# Mutating a nanobody against an Archaeoglobales phage protein

The target is a phage protein from Archaeoglobales, possibly a single domain of it. The site spans helices, strands and loops, mixing aromatic side chains with lysines and glutamates.

Target sequence: MSFEKILENKGTLVNLIQISKVDNQGYLEVQETVVQAKMIILPLKSEERQFWQEIGISKAEMKAYTDVDLKTGWQVEVDGKRYTIRAYENYGTYKKAILEAME

Starting nanobody: EVQLQESGGGLVQAGGSLRLSCAASGRTSIIDEMGWFRQAPGKEREFVAEIILSIDYTYYADSVKGRFTISRDNAKNTVYLQMNSLKPEDTAVYYCAARGPGLFGTFYWGQGTQVTVSS

This is the structural model for those sequences.
């Protein structure tokens, strides 16, 4: 079964907040572009959370699997909660990301 | 610490089948991704198959797609590789692998099990 099919069956629609900085007359302005993306978002288990805490991602809560483009610092909003993408890796047919809670 | 133990290797004629098993023990709660790699004499270790346990996603090297199937038992600590339509080119030491919780994999490796496919 392809990852696209797994994502179709098990994924959730999320808001992916793409954040960029635009130079406006010498000032950096933050621009947000919100797109919908499908992701499988799962809570980190206790020992997974501890690993990320030990390397400095103190509010790591979720992991995500997806096939869309990601960037560290972008945000994911699902069920009214926002997360920062603190790290991700592309494994070819899918990407895995670590999401840190925003207050 | 995670330990991986492979079993099920052996000698089989071309066209035959084997089923490999990999049992994980130790701190298995940190394992969500398990798979199989193989290494033939004089070649680099190559990817064969992987499963992401929490989402039941499986994927395969092109050379084995349609012939090999990775699966797991209900207990999540054991994965299998069903190898059908075996060819002499499948002859290798097969290694079970598990990925830790990080993104850049520290892999835990088994000791390997020999598969030999005779023509």

All structures and binding effects here were computed rather than measured. Numbering is sequential along each chain, without an antibody scheme, and mutations always refer to the nanobody.

## Trial 1: I52S/I55V

In CDR2, I52 lay against target Y65 and Y94, while I55 touched target I6, I40 and Y65 and made a backbone hydrogen bond to K10. With both shortened, predicted binding was weaker than at the start. S52 only grazed Y65 and V55 lost I6, suggesting a loss of hydrophobic packing.

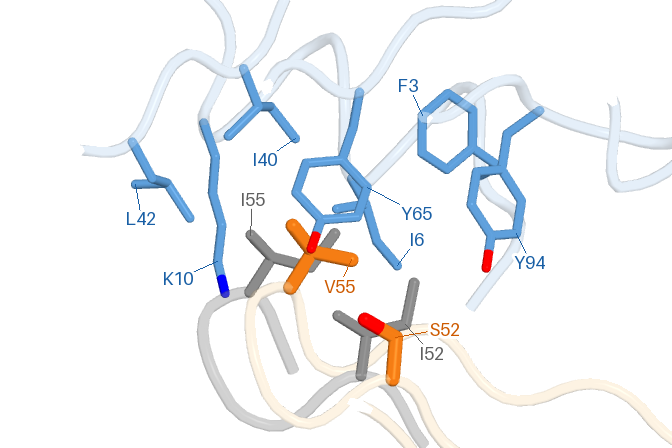
I52S/I55V near target I6, I40, Y65 and Y94, with old side chains gray, new ones orange and target residues blue. The close-ups each come from a single predicted structure, whose polar contacts are dashed; the text goes by what most predictions agree on, which may be fewer bonds.

## Trial 2: I55M

I55 alone, beside target I6, I40 and Y65, became methionine. The variant ranked lower than the starting design. Like valine, methionine lost I6, so isoleucine's combination of length and branching may fit this patch better.

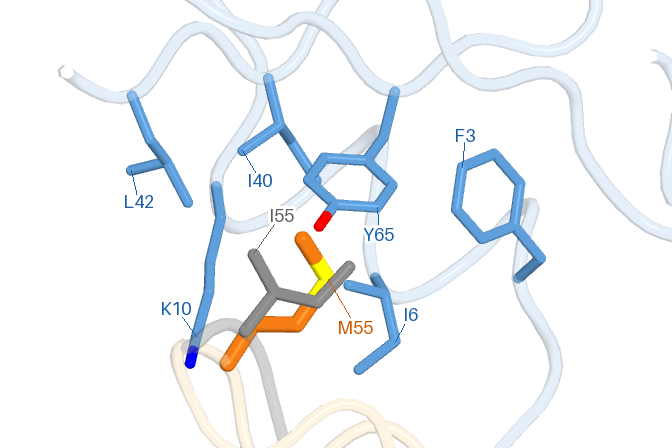
I55M beside target I6, K10, I40 and Y65.

## Trial 3: Y57W/G100A

CDR2's Y57 rested on target S2, F3, I6 and Y94 and hydrogen-bonded to T93; CDR3's G100 had no lasting contact. Computed binding went up, and this became the working design. W57 packed against all five residues and hydrogen-bonded to the target M1 backbone. The larger ring is a plausible cause, though A100, still without a steady partner, may have helped shape its loop.

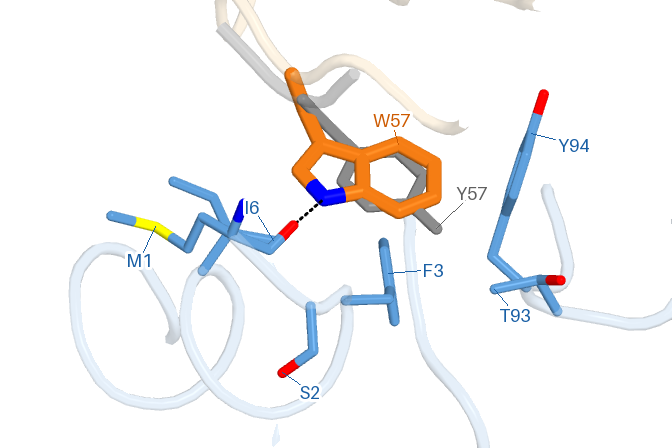
Y57W among target M1, F3, I6 and Y94.

## Trial 4: S54Y

S54 in CDR2 only brushed target L42, K63 and Y65. Tyrosine made predicted affinity much lower. It reached target L42, K45 and K63, but nanobody D32 and E33 both lost hydrogen bonds to Y65. The bulky ring probably disturbed that polar network.

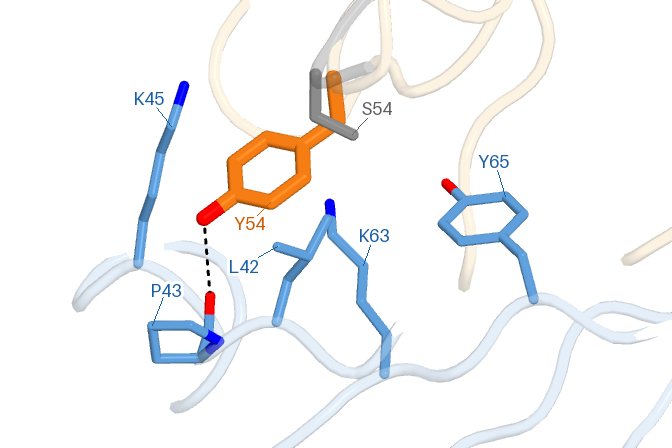
S54Y near target L42, K45, K63 and Y65.

## Trial 5: S29P/I52Y

CDR1's S29 touched target E47 and made a backbone hydrogen bond to K45, while I52 met target Y65 and Y94. The pair was strongly disfavored by the calculation, and no reliable binding geometry emerged. Proline may have distorted CDR1, or tyrosine may have crowded the target's rings.

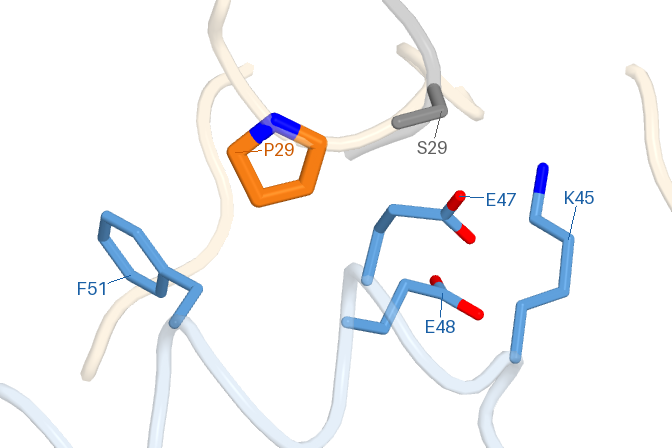
S29P laid onto the earlier design's pose, near target K45 and E47.

## Trial 6: E50Y/W57E/R99Y

E50 in CDR2 and R99 in CDR3 both hydrogen-bonded to target Y94, R99 also touched Y91, and W57 covered the target's N-terminal patch. Replacing all three sent computed binding far down. The complex was too uncertain to assign contacts, though a carboxylate would seem poorly suited to target F3 and I6.

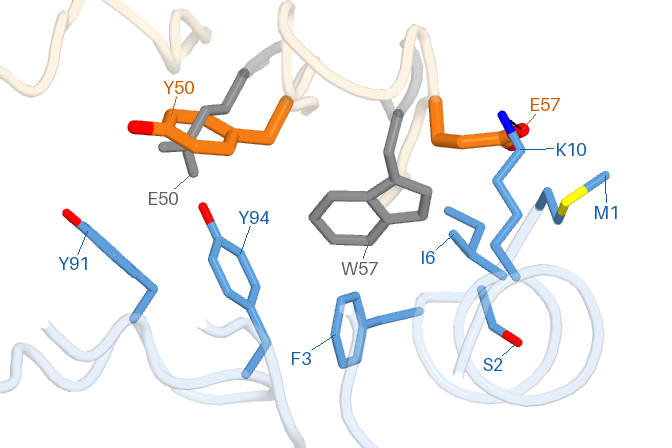
W57E and E50Y with target F3, I6, Y91 and Y94.

## Trial 7: I30V/I52R/P101N

CDR1's I30 contacted target E47, E48 and F51, I52 sat on target Y65 and Y94, and CDR3's P101 met target F51 and W52. The variant ranked far lower and could not be placed reliably. Putting polar side chains at two aromatic contacts may have been costly.

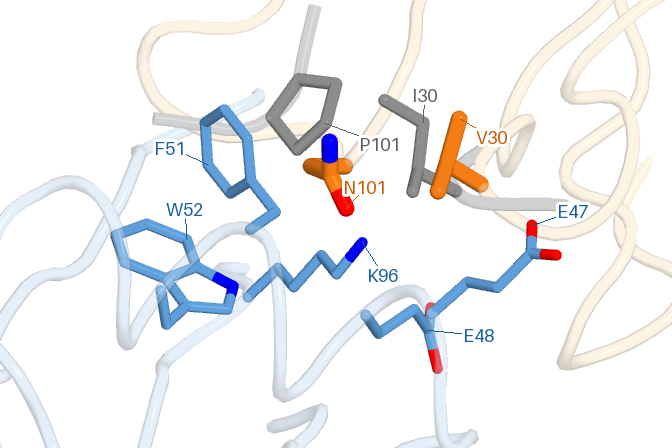
P101N and I30V near target E47, F51 and W52.

## Trial 8: P101I

Isoleucine replaced the proline lying against target F51 and W52. Predicted binding was weaker. I101 instead contacted target E48, K63, K96 and I98, a mostly charged group, which suggests that proline's compact ring was better matched to the aromatic pair.

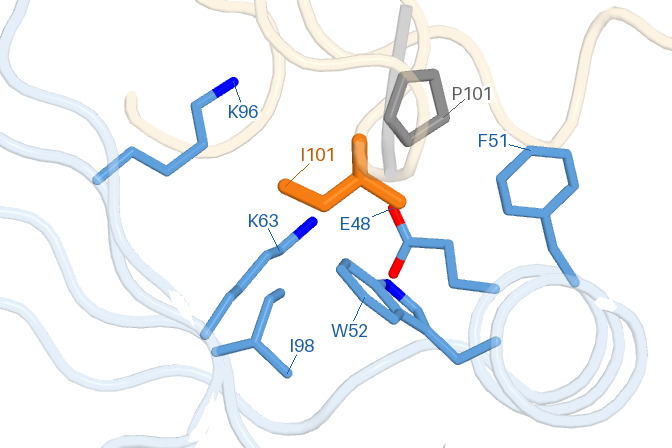
P101I among target E48, F51, W52, K63 and K96.

## Trial 9: I52V

I52, packed against target Y65 and Y94, was trimmed by one carbon. Predicted affinity was higher, and the working design gained V52. Valine kept both tyrosines, while nanobody D32 added a salt bridge to target K96, despite nearing E48, and nanobody S54 hydrogen-bonded to Y65. The smaller side chain may have let its neighbors settle closer.

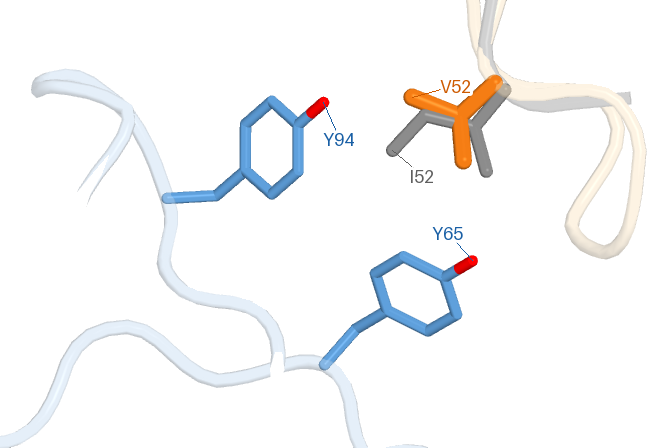
I52V against target Y65 and Y94.

## Trial 10: E33Y/S54D/W57Y

CDR1's E33 formed a salt bridge with target K96 and, like S54, hydrogen-bonded to target Y65; W57 reached target M1. Computed binding went down sharply. Y33 scarcely reached target Y94, and Y57 lost M1. D54 paired with target K63 but sat near E48, where repulsion may have offset that gain.

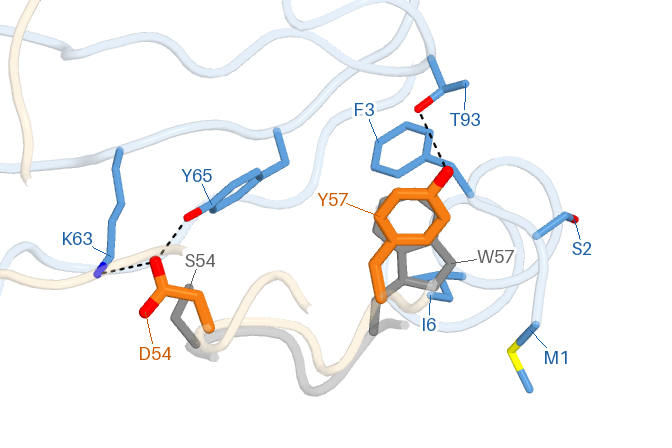
W57Y and S54D with target M1, F3, K63 and Y65.

## Trial 11: I30E/D32S

In CDR1, I30 leaned on target F51, and D32 bridged target K63 and K96 while hydrogen-bonding to Y65. This pair ranked far lower. E30 landed beside the equally negative target E47, and S32 offered only hydrogen bonds to target E48 and K63. Repulsion and lost salt bridges probably both mattered.

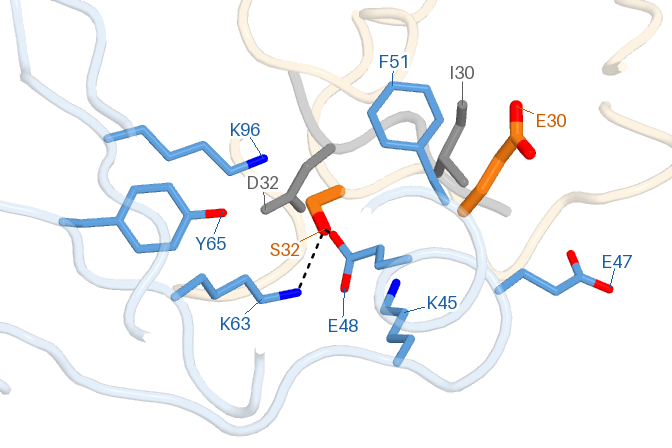
D32S and I30E near target E47, F51, K63 and K96.

## Trial 12: W57L/G102N

W57 spanned target M1, S2, F3, I6, T93 and Y94, and CDR3's G102 made a backbone hydrogen bond to target E89. The mutations were disfavored by the calculation. L57 kept only F3, I6 and Y94, while N102 traded E89 for target F51. Reduced coverage or an altered loop could explain it.

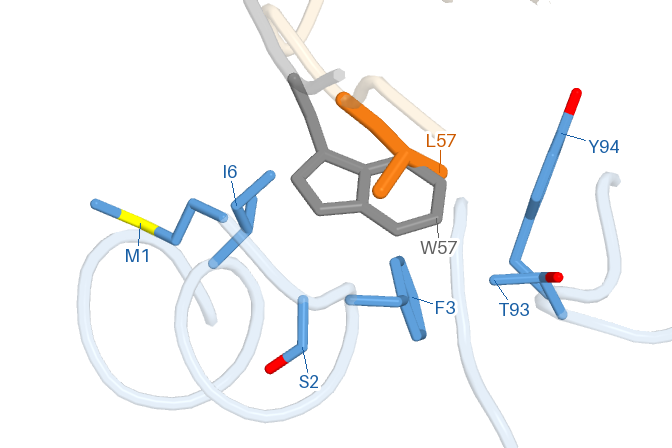
W57L beside target M1, F3, I6 and Y94.

## Trial 13: R99I/L103D/F104Y

Within CDR3, R99 lay on target Y91, L103 skimmed target E89, and F104 held E89 through packing and a backbone hydrogen bond. Predicted binding was much weaker. I99 hardly met Y91, and neither D103 nor Y104 kept a stable contact, suggesting that this stretch had loosened.

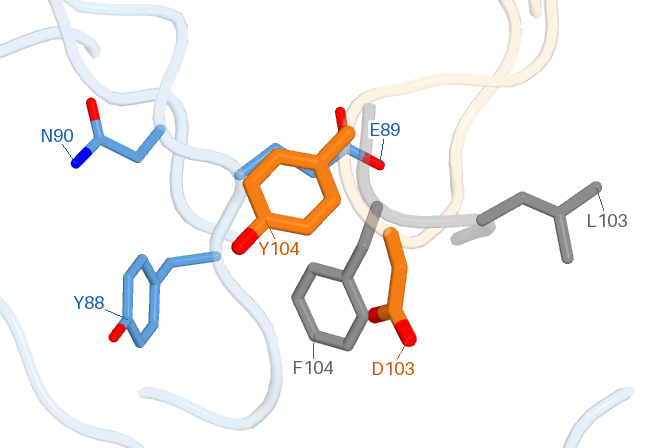
F104Y and L103D near target Y88, E89 and N90.

## Trial 14: W57Y/R99E

W57, bonded to the target M1 backbone, reverted to tyrosine, and R99, on target Y91, became glutamate. Predicted affinity was far lower. Y57 hydrogen-bonded to target T93 and E99 to Y91, but these bonds apparently could not compensate for the smaller ring, the charge reversal or both.

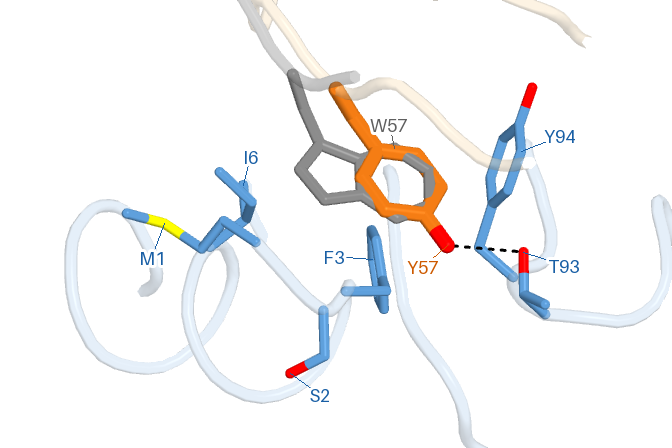
W57Y with target M1, F3, T93 and Y94.

## Trial 15: E33A/L53W/R99Y

E33 engaged target Y65 and K96, CDR2's L53 had no persistent partner, and R99 touched target Y91. The combination was favored by the calculation, and all three mutations entered the working design. Y99 packed against both target Y91 and Y94, A33 gave up the salt bridge, and W53 made no steady contact. Aromatic packing is an appealing explanation, but this trial did not separate the three effects.

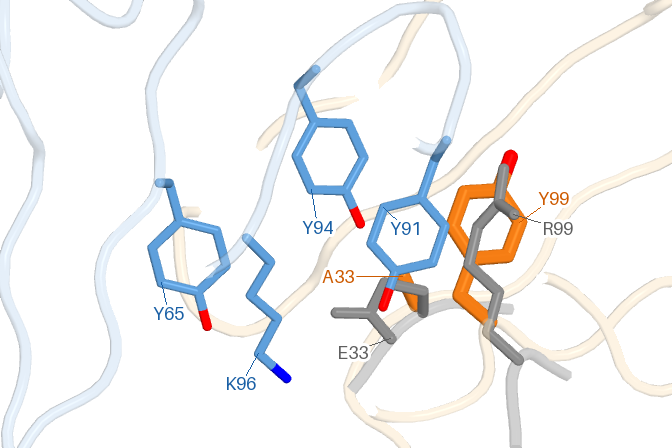
E33A and R99Y among target Y65, Y91, Y94 and K96.

## Trial 16: L103F/G105E/F107R

Along CDR3, L103 touched target A87, G105 grazed target E89, and F107 rested on target Y91. Computed binding went down steeply. F103 shifted to target I55 and I57, E105 pressed against E89, and R107 nearly lost Y91. Adjacent acids and lost ring packing are possible causes.

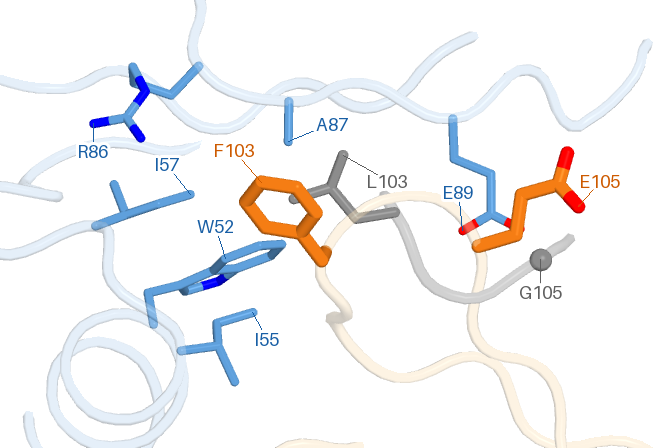
L103F and G105E near target I55, I57, A87 and E89.

## Trial 17: Y99I

Y99, contacting target Y91 and Y94, became isoleucine. This single mutation ranked far lower. I99 retained only Y91, supporting the idea that a ring reaching both tyrosines mattered in this design, although Y99 had not rescued the combination in trial 6.

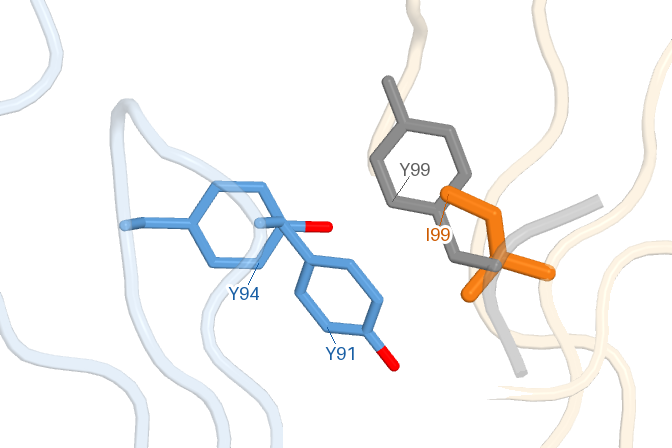
Y99I beside target Y91 and Y94.

## Trial 18: D32N/Y99L/A100L

D32 paired with target K63 and K96, Y99 met target Y91 and Y94, and A100 made a backbone hydrogen bond to Y91. Predicted binding was far weaker, with no trustworthy arrangement of the complex. The lost charge, the lost ring or the added bulk could each have contributed.

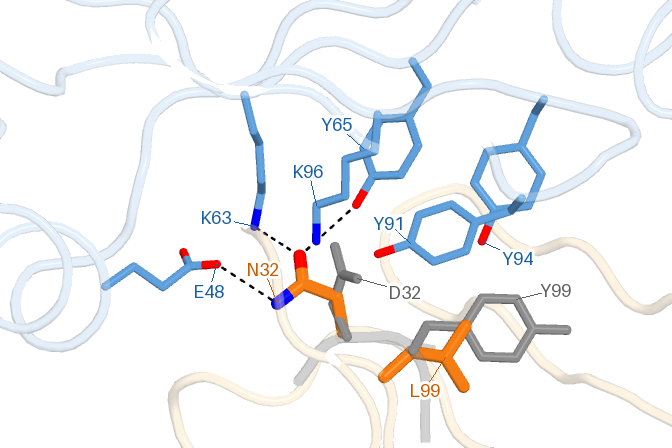
D32N and Y99L with target K63, Y91, Y94 and K96.

## Trial 19: S29T/G105Q

S29 sat against target E47, and G105 lightly touched target E89. Predicted affinity was much lower. T29 kept E47, Q105 found no regular partner, and nanobody F104 lost target F51 and I55. The direct contacts do not explain so large a drop; CDR3 may need glycine's flexibility here.

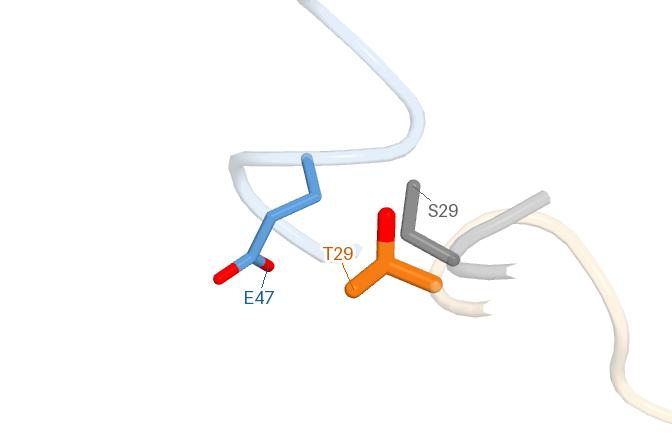
S29T next to target E47.

## The final design and what this target wants

The best design came from trial 15. It carried E33A/I52V/L53W/Y57W/R99Y/G100A and ranked far higher than the start, with a confidently predicted interface.

Final nanobody: EVQLQESGGGLVQAGGSLRLSCAASGRTSIIDAMGWFRQAPGKEREFVAEIVWSIDWTYYADSVKGRFTISRDNAKNTVYLQMNSLKPEDTAVYYCAAYAPGLFGTFYWGQGTQVTVSS

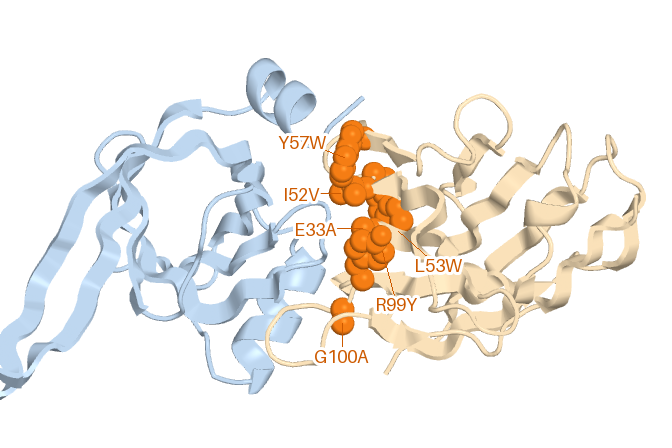
The final complex, with the target pale blue, the nanobody pale orange and side chains that differ from the start as orange spheres.

The predictions favor two aromatic anchors on the binder: tryptophan at 57 over target F3, I6 and Y94, and tyrosine at 99 against target Y91 and Y94. Nearby, they favor a compact valine at 52, isoleucine at 55 against target I40 and Y65, and a small serine at 54. Proline at 101 suits target F51 and W52.

An aspartate at binder position 32, facing target K63 and K96, and a hydrophobic residue at 30, facing target F51, also appear useful, though both were changed only in combinations. The calculations argue against bulk at 54 and, with the same caution about combined mutations, against large residues at 52, replacing binder G105, and adding acids near target E47, E48 or E89.